The target was the DUF370 domain-containing protein from Candidatus Fermentithermobacillaceae bacterium.

Target sequence: MAPWIPLDSGHVIHEGDIVAVIDWTQGKASRANRELVSYARAHGFLIEEGNDPKSLVLTRDKVFLLRASTRSIRKKMDRT

Starting nanobody, numbered sequentially along the chain: DVQLVESGGGLVQAGGSLRLSCAASGFTLGRYPMYWGRQAPGKGREWVSGIGSYGGETAYASSVKGRFTISRDNAKNTLYLQMNNLKPEDTALYYCVKVVLFVDGSSYDIYAYEYWGQGTQVTVSS

Backbone model:
């Protein structure tokens, strides 16, 4: 059974691929983080759910901006 | 050491096709996102097409969508760009890029590090 997190967009994040889960409300204050998101958008590595995202999930090959909070993301990971 | 060596460029008439190759060494190509970029003389770099790690999705700039196809052969550790219906505005130095995405453990800033090839020239005559 593969541990993964389904997203509202239909994308799936495999827990084994996750590098970091970051609070985006706080993390977007960092210029480095904003520049990385701009880079990811320009290069097709960004998956963005809705507006006003609350979390960023970094995997080996994609950046996910999600409506779910980091608390909610971690809760989903613990169920597996 | 990471090395990326592009080949397959050349002179071609408009409407023609070329297939570019990027031979990778020093790492397993399929484990990282990669992209093709290009730079025409006197112009900035332009992202052309990207591909994710194993099973990852492909993406294309609007200017090349439908004409170019990115792919890789993991057994040969090689990335490809098939270019069809070439136009004079496709004239550029084409290079492949390995991307590493990671987080700084201290600041929790995230960033991308890029390894670039030297490029292969594509010239499309009208």
């Amino acid at each position: 059974m593969a541990p993964w997190i389904p997203l509202d967009s239909g994308h799936v994040i495999h827990e084994g691929d996750i590098v970091a889960v970051i609070d985006w409300t706080q993390g977007k204050a960092s210029r480095a983080n904003r520049e990385l998101v701009s880079y990811a958008r320009a290069h097709g590595f960004l998956i963005e759910e809705g507006n006003d995202p609350k979390s960023l999930v970094l995997t080996r090959d994609k950046v996910f901006l999600l409506r779910a909070s980091t608390r909610s993301i971690r809760k989903k990971m613990d169920r597996t | 050491d990471v090395q990326l060596v592009e080949s397959g460029g050349g002179l071609v008439q408009a409407g023609g096709s070329l297939r570019l190759s990027c031979a990778a060494s020093g790492f397993t190509l399929g484990r990282y996102p990669m992209y093709w970029g290009r730079q025409a003389p006197g112009k900035g770099r332009e992202w052309v097409s990207g591909i994710g790690s194993y099973g990852g999705e492909t993406a294309y700039a609007s200017s090349v969508k439908g004409r170019f196809t990115i792919s890789r052969d993991n057994a040969k550790n090689t990335l490809y760009l098939q270019m069809n219906n070439l136009k004079p505005e496709d004239t550029a130095l084409y290079y492949c890029v390995k991307v590493v995405l990671f987080v700084d453990g201290s600041s929790y800033d995230i960033y991308a590090y890029e390894y670039w090839g030297q490029g292969t020239q594509v010239t499309v005559s009208s």

All structures and binding outcomes here were computed, and none was tested experimentally.

## Candidate 1: positions 33, 35, 53 and 109

With tyrosine in place of Pro33, serine in place of Tyr35, threonine in place of Ser53 and glycine in place of Asp109, the nanobody was predicted to be a far worse binder than the starting design. It had no reliable placement on the target.

All four original residues made contacts. In CDR1, Pro33 lay against the target's Phe45 and Asp61, and Tyr35 against its His43. Ser53 in CDR2 hydrogen-bonded to target Asp61, and Asp109 in CDR3 to target Ser30. No single substitution could be blamed.

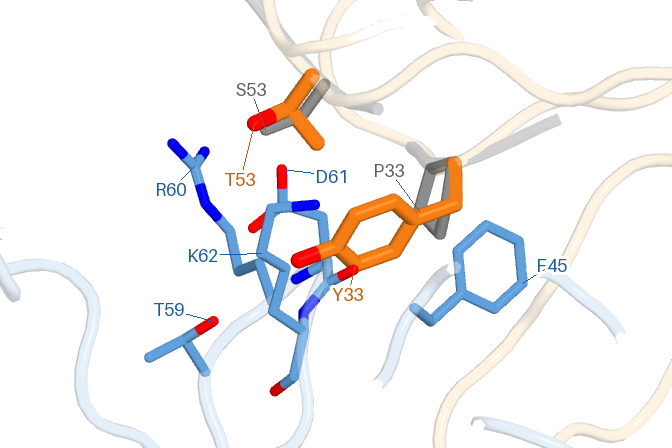
Tyrosine at 33 and threonine at 53, laid onto the earlier pose near target Phe45 and Asp61, with old side chains gray, new ones orange and target residues blue. Here and below, any dashes link polar atoms that lie close in one sampled model; only those that persist from model to model count as bonds in the text.

## Candidate 2: positions 101 and 109

The modeled complex suggested that tyrosine in place of Leu101 and serine in place of Asp109 loosened binding versus the running best, still the starting design.

Leu101 had rested on the target's Leu58, Asp61 and Lys62, whereas tyrosine met Leu36, Leu58 and Arg60. Serine kept the hydrogen bond to target Ser30 but lost the packing on Ala32. The binder's Ser53 also lost a hydrogen bond to Asp61, and its Ile110 lost some packing, so the larger ring may have unsettled its neighbors.

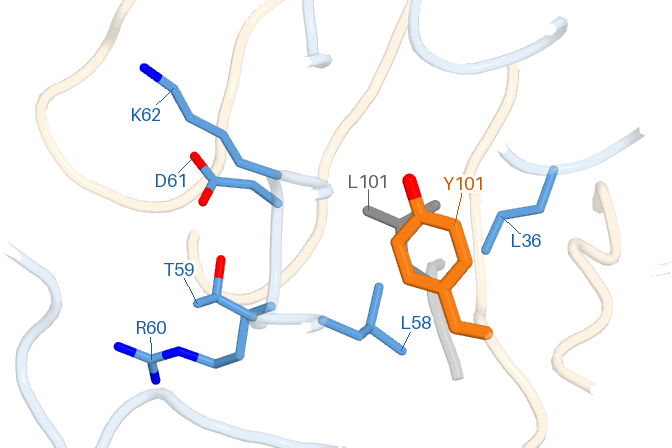
Tyrosine in place of Leu101, with target Leu36, Leu58 and Arg60.

## Candidate 3: positions 56 and 111

With alanine in place of Gly56 and isoleucine in place of Tyr111, the binder's predicted hold was far weaker, and no dependable complex emerged.

The contacts did not explain this: Gly56 had no consistent target contact, and Tyr111 only grazed target Leu36. An effect on the binder's loop shapes was one possibility.

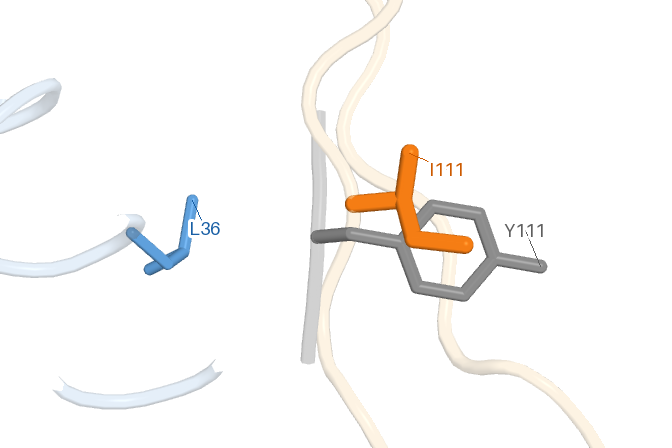
Isoleucine in place of Tyr111, with target Leu36.

## Candidate 4: positions 33, 108, 109 and 110

The model suggested that phenylalanine in place of both Pro33 and Ile110, with glycine in place of both Tyr108 and Asp109, left affinity far lower than before. The binder could not be placed with confidence.

Ile110 had filled a hydrophobic patch formed by the target's Ile22, Leu36, Leu56 and Leu58, while its backbone bonded to Asn33. Phenylalanine may have been too large there, and adjacent glycines may have made CDR3 too flexible.

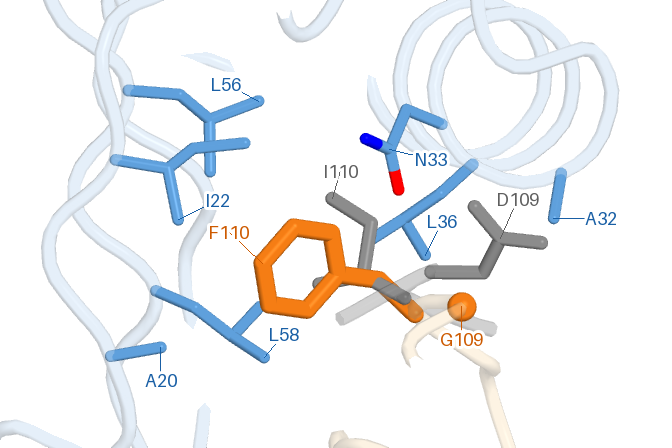
Phenylalanine at 110 and glycine at 109, with target Ile22, Ala32, Asn33, Leu36 and Leu58.

## Candidate 5: positions 53 and 114

Bearing asparagine in place of Ser53 and valine in place of Glu114, the binder was predicted to bind far less strongly, with no trustworthy pose.

Ser53 had hydrogen-bonded to Asp61 in a target loop, and Glu114 to Tyr39 on a target helix. Valine's side chain could not hydrogen-bond, and asparagine was possibly too long for serine's close fit.

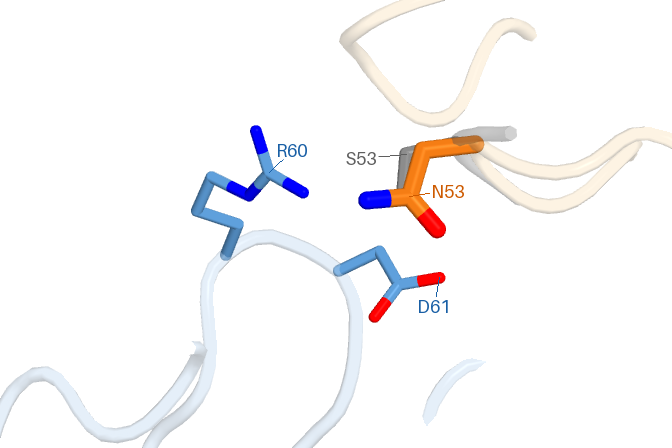
Asparagine in place of Ser53, laid onto the earlier pose beside target Arg60 and Asp61.

## Candidate 6: positions 31 and 35

The variant with phenylalanine in place of Arg31 and lysine in place of Tyr35 was computed to be a far worse binder than the running best. Its position on the target was unresolved.

Arg31 had only brushed target Arg60, while Tyr35 had packed against target His43. Trading that aromatic contact for a flexible, charged chain seemed the likelier cost, though it was not tested alone.

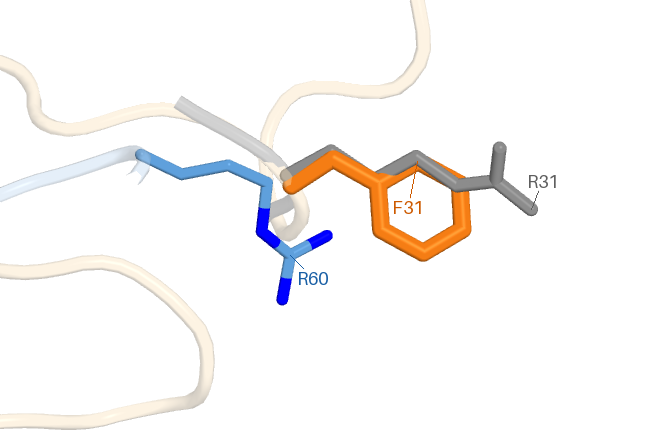
Phenylalanine in place of Arg31, laid onto the earlier pose beside target Arg60.

## Candidate 7: positions 56 and 102

In the modeled complex, serine in place of Gly56 and leucine in place of Phe102 left binding about the same, and the starting design stayed the running best.

Phe102 had only skimmed the target's Val19 and Leu58, and neither new residue made a lasting contact. Elsewhere, the binder's Glu57 gained packing on target Lys62 while its Val103 and Ile110 lost some, changes that may have balanced out.

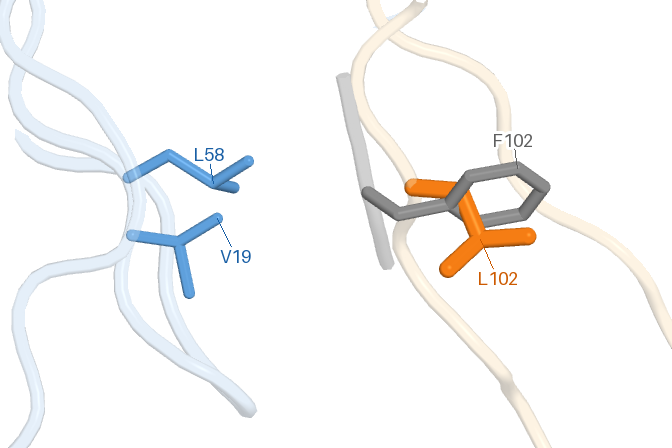
Leucine in place of Phe102, with target Val19 and Leu58.

## Candidate 8: positions 35, 56, 101 and 109

With phenylalanine in place of Tyr35, serine in place of Gly56, isoleucine in place of Leu101 and arginine in place of Asp109, the predicted hold was far weaker. No convincing pose was found.

Serine at 56 had been tolerated in candidate 7, which cast suspicion on the others. They removed a hydroxyl from the residue on target His43, moved a side-chain branch beside target Leu58, and reversed the charge beside target Ser30.

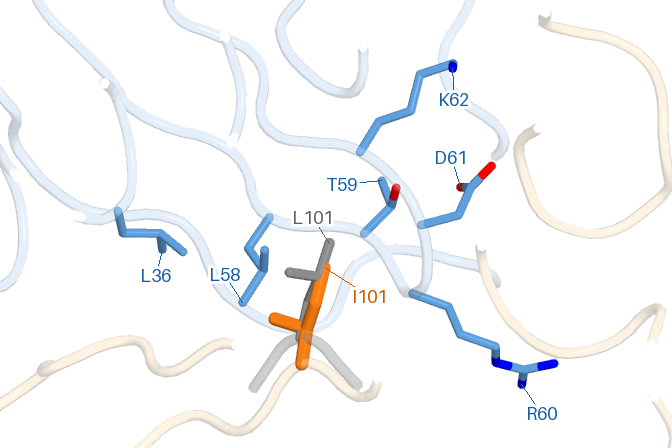
Isoleucine in place of Leu101, with target Leu58, Asp61 and Lys62.

## Candidate 9: positions 33, 52 and 102

The model suggested that leucine in place of Pro33, serine in place of Gly52 and arginine in place of Phe102 left affinity higher than before. This became the running best, with all three substitutions carried forward.

Leu33 kept proline's contacts with target Phe45 and Asp61, perhaps fitting the aromatic ring better. Ser52 lightly touched target Asp61 and Lys62, Arg102 grazed target Leu58, and the binder's Val99 lost its packing on Tyr39. These contacts offered no clear explanation for the gain.

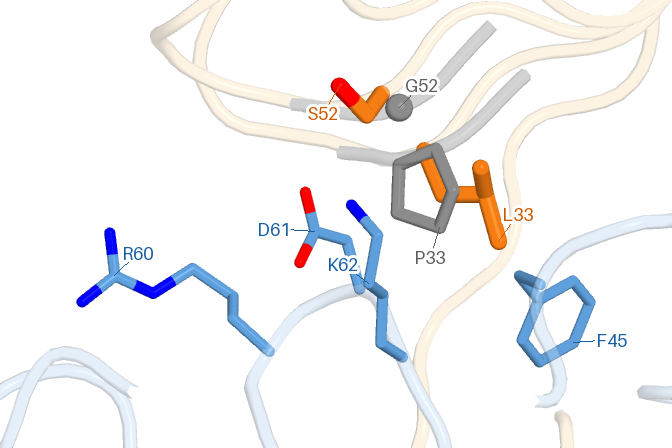
Leucine at 33 and serine at 52, with target Phe45, Asp61 and Lys62.

## Candidate 10: positions 53, 101 and 102

Bearing glycine in place of Ser53, isoleucine in place of Leu101 and phenylalanine in place of Arg102, the binder was expected to bind far less strongly than the new running best. It lacked a credible pose.

Glycine removed the hydroxyl facing target Asp61. Leu101 now lay against target Phe45, Leu58 and Asp61, where isoleucine's shape may have fitted poorly. Phenylalanine at 102 merely restored the starting residue.

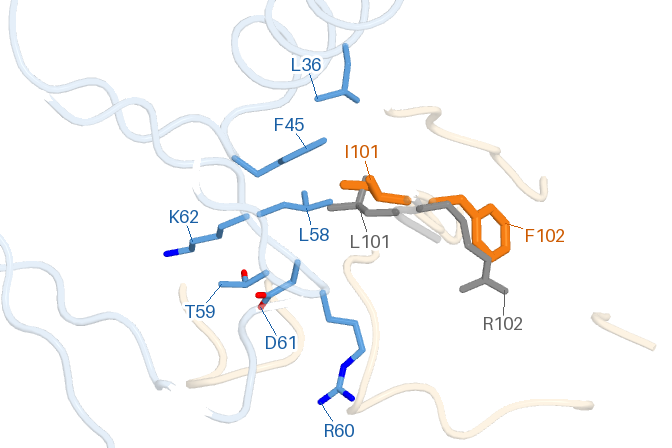
Isoleucine at 101 and phenylalanine at 102, with target Phe45, Leu58 and Asp61.

## Candidate 11: positions 52, 99, 101 and 111

Arginine in place of Ser52, methionine in place of Val99, tyrosine in place of Leu101 and phenylalanine in place of Tyr111 gave a far worse predicted binder, with no reliable complex.

Of the old residues, only Leu101 had packed firmly on the target. The first three substitutions all added bulk, so crowding near target Tyr39 and the Asp61 loop was plausible.

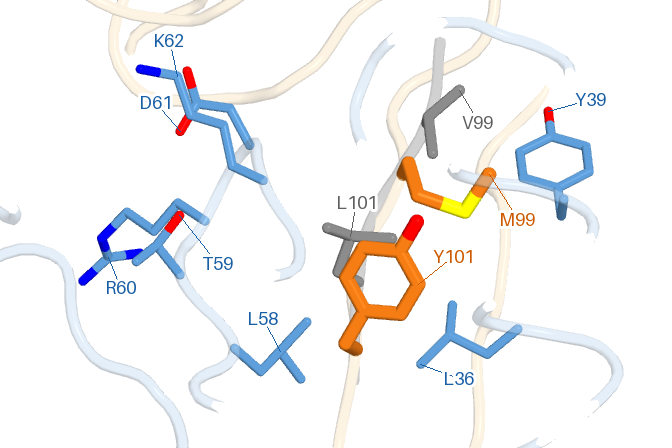
Tyrosine at 101 and methionine at 99, with target Tyr39, Leu58 and Asp61.

## Candidate 12: positions 35, 54, 108 and 114

The modeled complex suggested that aspartate in place of Tyr35, alanine in place of Tyr54, proline in place of Tyr108 and glutamine in place of Glu114 loosened binding.

Asp35 and Gln114 both hydrogen-bonded to target Tyr39, and Pro108 packed on target Ile22 and made a backbone bond to Asn33. However, Tyr35's packing on target His43 and Tyr54's bond to target Arg60 were gone, as was Val103's contact with target Ala20. The new contacts apparently did not compensate.

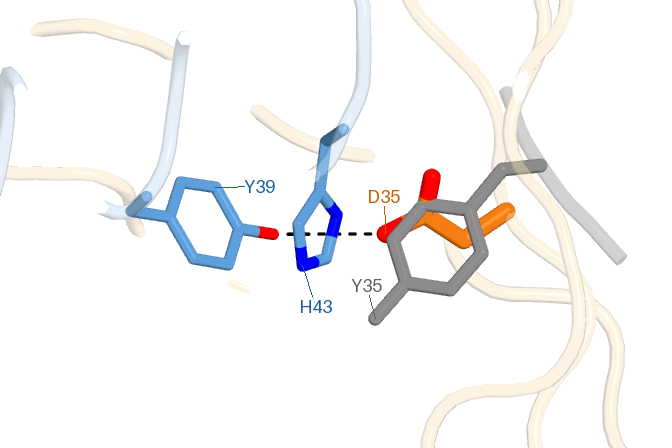
Aspartate in place of Tyr35, with target Tyr39 and His43.

## Candidate 13: positions 31, 112 and 114

With asparagine in place of Arg31, isoleucine in place of Ala112 and serine in place of Glu114, the computed hold was weaker.

Position 31 stayed marginal. Ile112 reached target Leu36 as well as Tyr39, but the short Ser114 lost glutamate's hydrogen bond to Tyr39. The binder's Leu101 also traded target Phe45 and Asp61 for Leu36, suggesting that CDR3 had shifted.

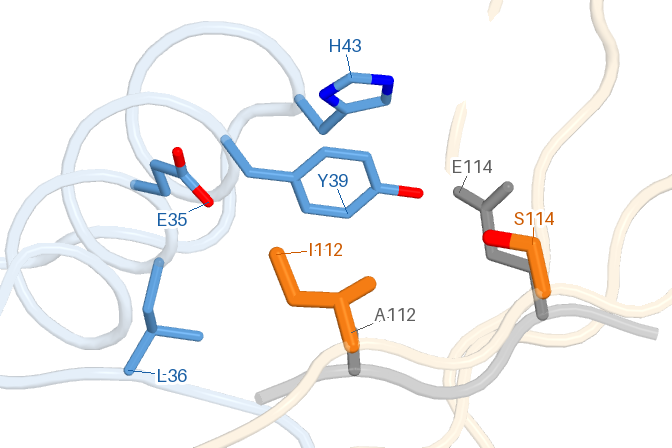
Isoleucine at 112 and serine at 114, with target Leu36 and Tyr39.

## Candidate 14: positions 54 and 55

The model suggested that arginine in place of Tyr54 and aspartate in place of Gly55 raised affinity. Both were kept in the new running best.

Arg54 gave up tyrosine's hydrogen bond to target Arg60, but packed on His14, formed a salt bridge with Asp17 and bonded through its backbone to Asp61. Where glycine had made no regular contact, Asp55 formed a salt bridge with target Lys62. These gains seemingly outweighed the like charges now close together: Arg54 near target Arg60, and Asp55 near target Asp61.

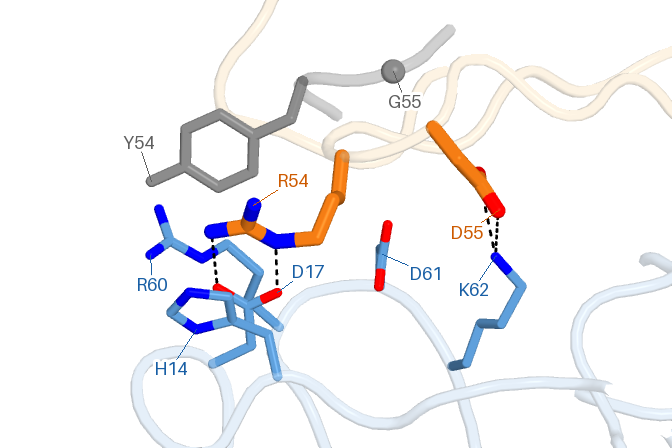
Arginine at 54 and aspartate at 55, with target His14, Asp17, Arg60, Asp61 and Lys62.

## Candidate 15: positions 102, 103 and 109

Bearing glutamine in place of Arg102, isoleucine in place of Val103 and phenylalanine in place of Asp109, the binder was predicted to bind less strongly.

Position 102 remained peripheral, and Ile103 added target Ile22 to valine's contact with Ala20. Phe109 lay against target Ser30 and Ala32 but lost aspartate's hydrogen bond, a possible cost. The binder's Arg31 also came close to the like-charged target Arg60.

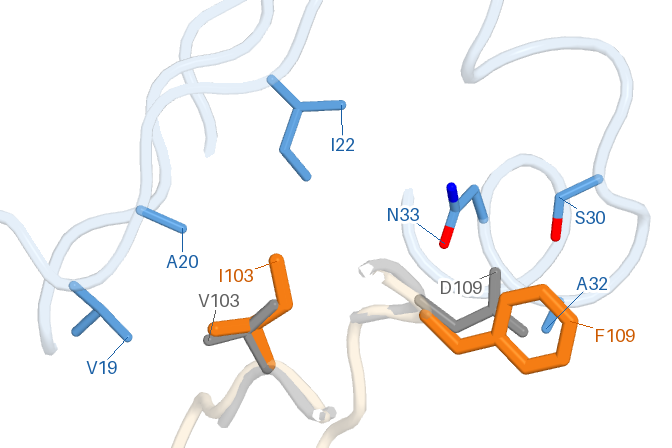
Phenylalanine at 109 and isoleucine at 103, with target Ala20, Ile22, Ser30 and Ala32.

## Candidate 16: positions 55, 107, 108 and 110

Phenylalanine in place of Asp55, threonine in place of Ser107, methionine in place of Tyr108 and alanine in place of Ile110 gave a better predicted binder. All four went into the new running best.

Phe55 gave up the salt bridge to target Lys62, but escaped the repulsion from Asp61 and packed on Trp4 and Val12, hydrophobic strand residues suited to an aromatic ring. Met108 gained a backbone bond to target Asn33, while Thr107 stayed off the interface. Ala110 packed less widely than isoleucine, yet kept target Leu36, Leu58 and the backbone bond to Asn33. The credit could not be divided among them.

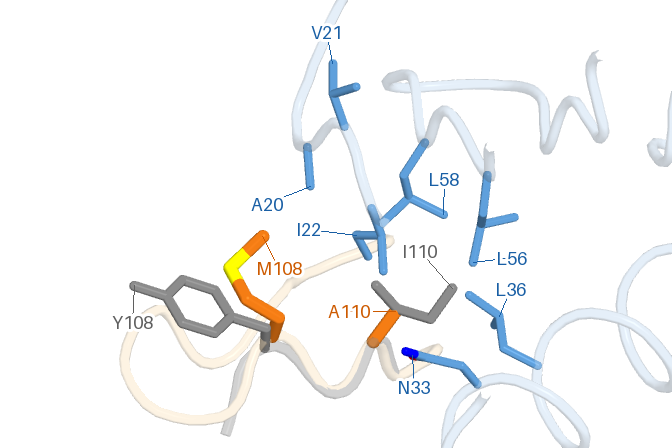
Alanine at 110 and methionine at 108, with target Ile22, Asn33, Leu36 and Leu58.

## Candidate 17: positions 54, 101, 102 and 110

In the model, valine in place of Arg54, lysine in place of Leu101, and leucine in place of both Arg102 and Ala110 loosened binding greatly, leaving no dependable pose.

Valine could not reproduce Arg54's salt bridge to target Asp17, and lysine put a charge where Leu101 had met the nonpolar target Phe45 and Leu58. Either could have been costly. Bulk at 110 was a less clear suspect, since isoleucine had fitted there earlier.

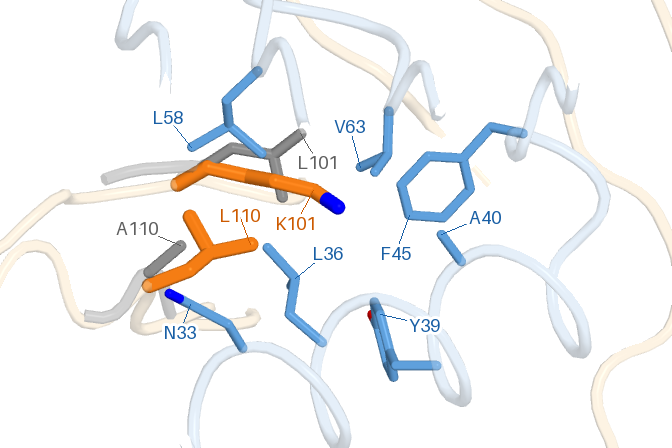
Lysine at 101 and leucine at 110, laid onto the earlier pose with target Leu36, Phe45 and Leu58.

## Candidate 18: positions 99, 102 and 103

With threonine in place of Val99, tryptophan in place of Arg102 and isoleucine in place of Val103, the predicted hold was weaker.

Positions 99 and 102 made only glancing contacts before and after. Ile103 extended valine's packing from target Ala20 to Val19 and Ile22, so the contacts did not account for the decline.

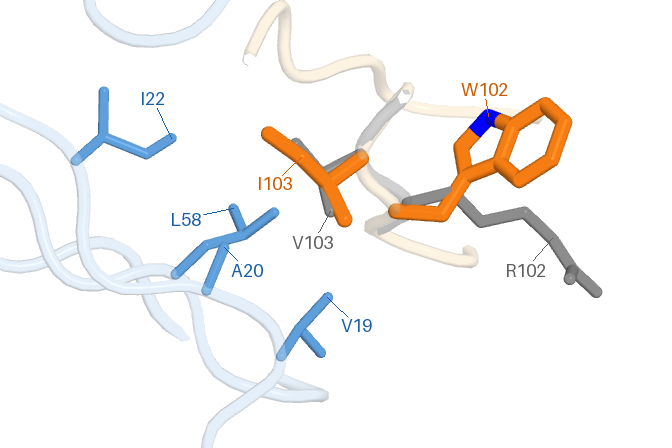
Isoleucine at 103 and tryptophan at 102, with target Val19, Ala20, Ile22 and Leu58.

## The overall best and what the target wanted

Candidate 16, which included the substitutions from candidates 9 and 14, was the overall best. It had a confidently modeled interface and was predicted to bind far better than the start.

Final sequence: DVQLVESGGGLVQAGGSLRLSCAASGFTLGRYLMYWGRQAPGKGREWVSGISSRFGETAYASSVKGRFTISRDNAKNTLYLQMNNLKPEDTALYYCVKVVLRVDGSTMDAYAYEYWGQGTQVTVSS

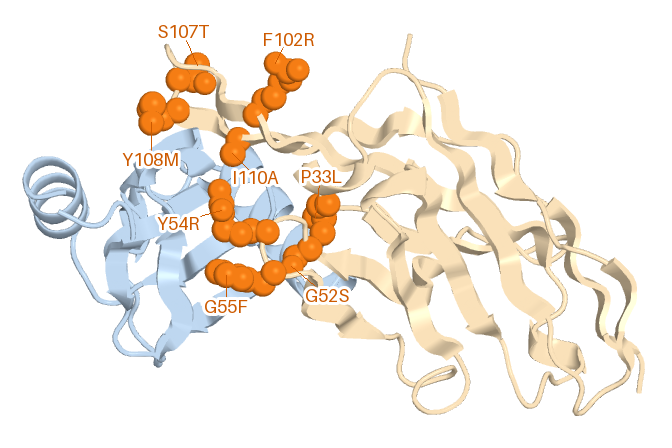
The whole final complex, with the target pale blue, the binder pale orange and side chains that differ from the start as orange spheres.

Because substitutions always came in groups, the preferences at single positions remained inferences. In CDR2, the predictions favored small polar serines at 52 and 53 against target Asp61, a long positive side chain at 54 reaching Asp17, and an aromatic ring at 55 on Trp4 and Val12. The binder's Glu57 added a salt bridge to target Lys62.

Around target Phe45 and Leu58, they favored leucines at binder positions 33 and 101, with Tyr35 and framework Trp47 on target His43. Further along CDR3, they favored backbone bonds from 108 and 110 to target Asn33, and a nonpolar residue at 110 on Leu36 and Leu58, where alanine sufficed. They also favored keeping Asp109 and Glu114 as hydrogen-bond partners for target Ser30 and Tyr39.

The changes to avoid were replacements of Tyr35, Ser53, Leu101, Asp109 or Glu114, and aromatic rings at 33, all of which appeared only in candidates predicted to bind worse. Extra hydrophobic contact from isoleucine at 103 or 112 was not enough to lift the candidates that carried it.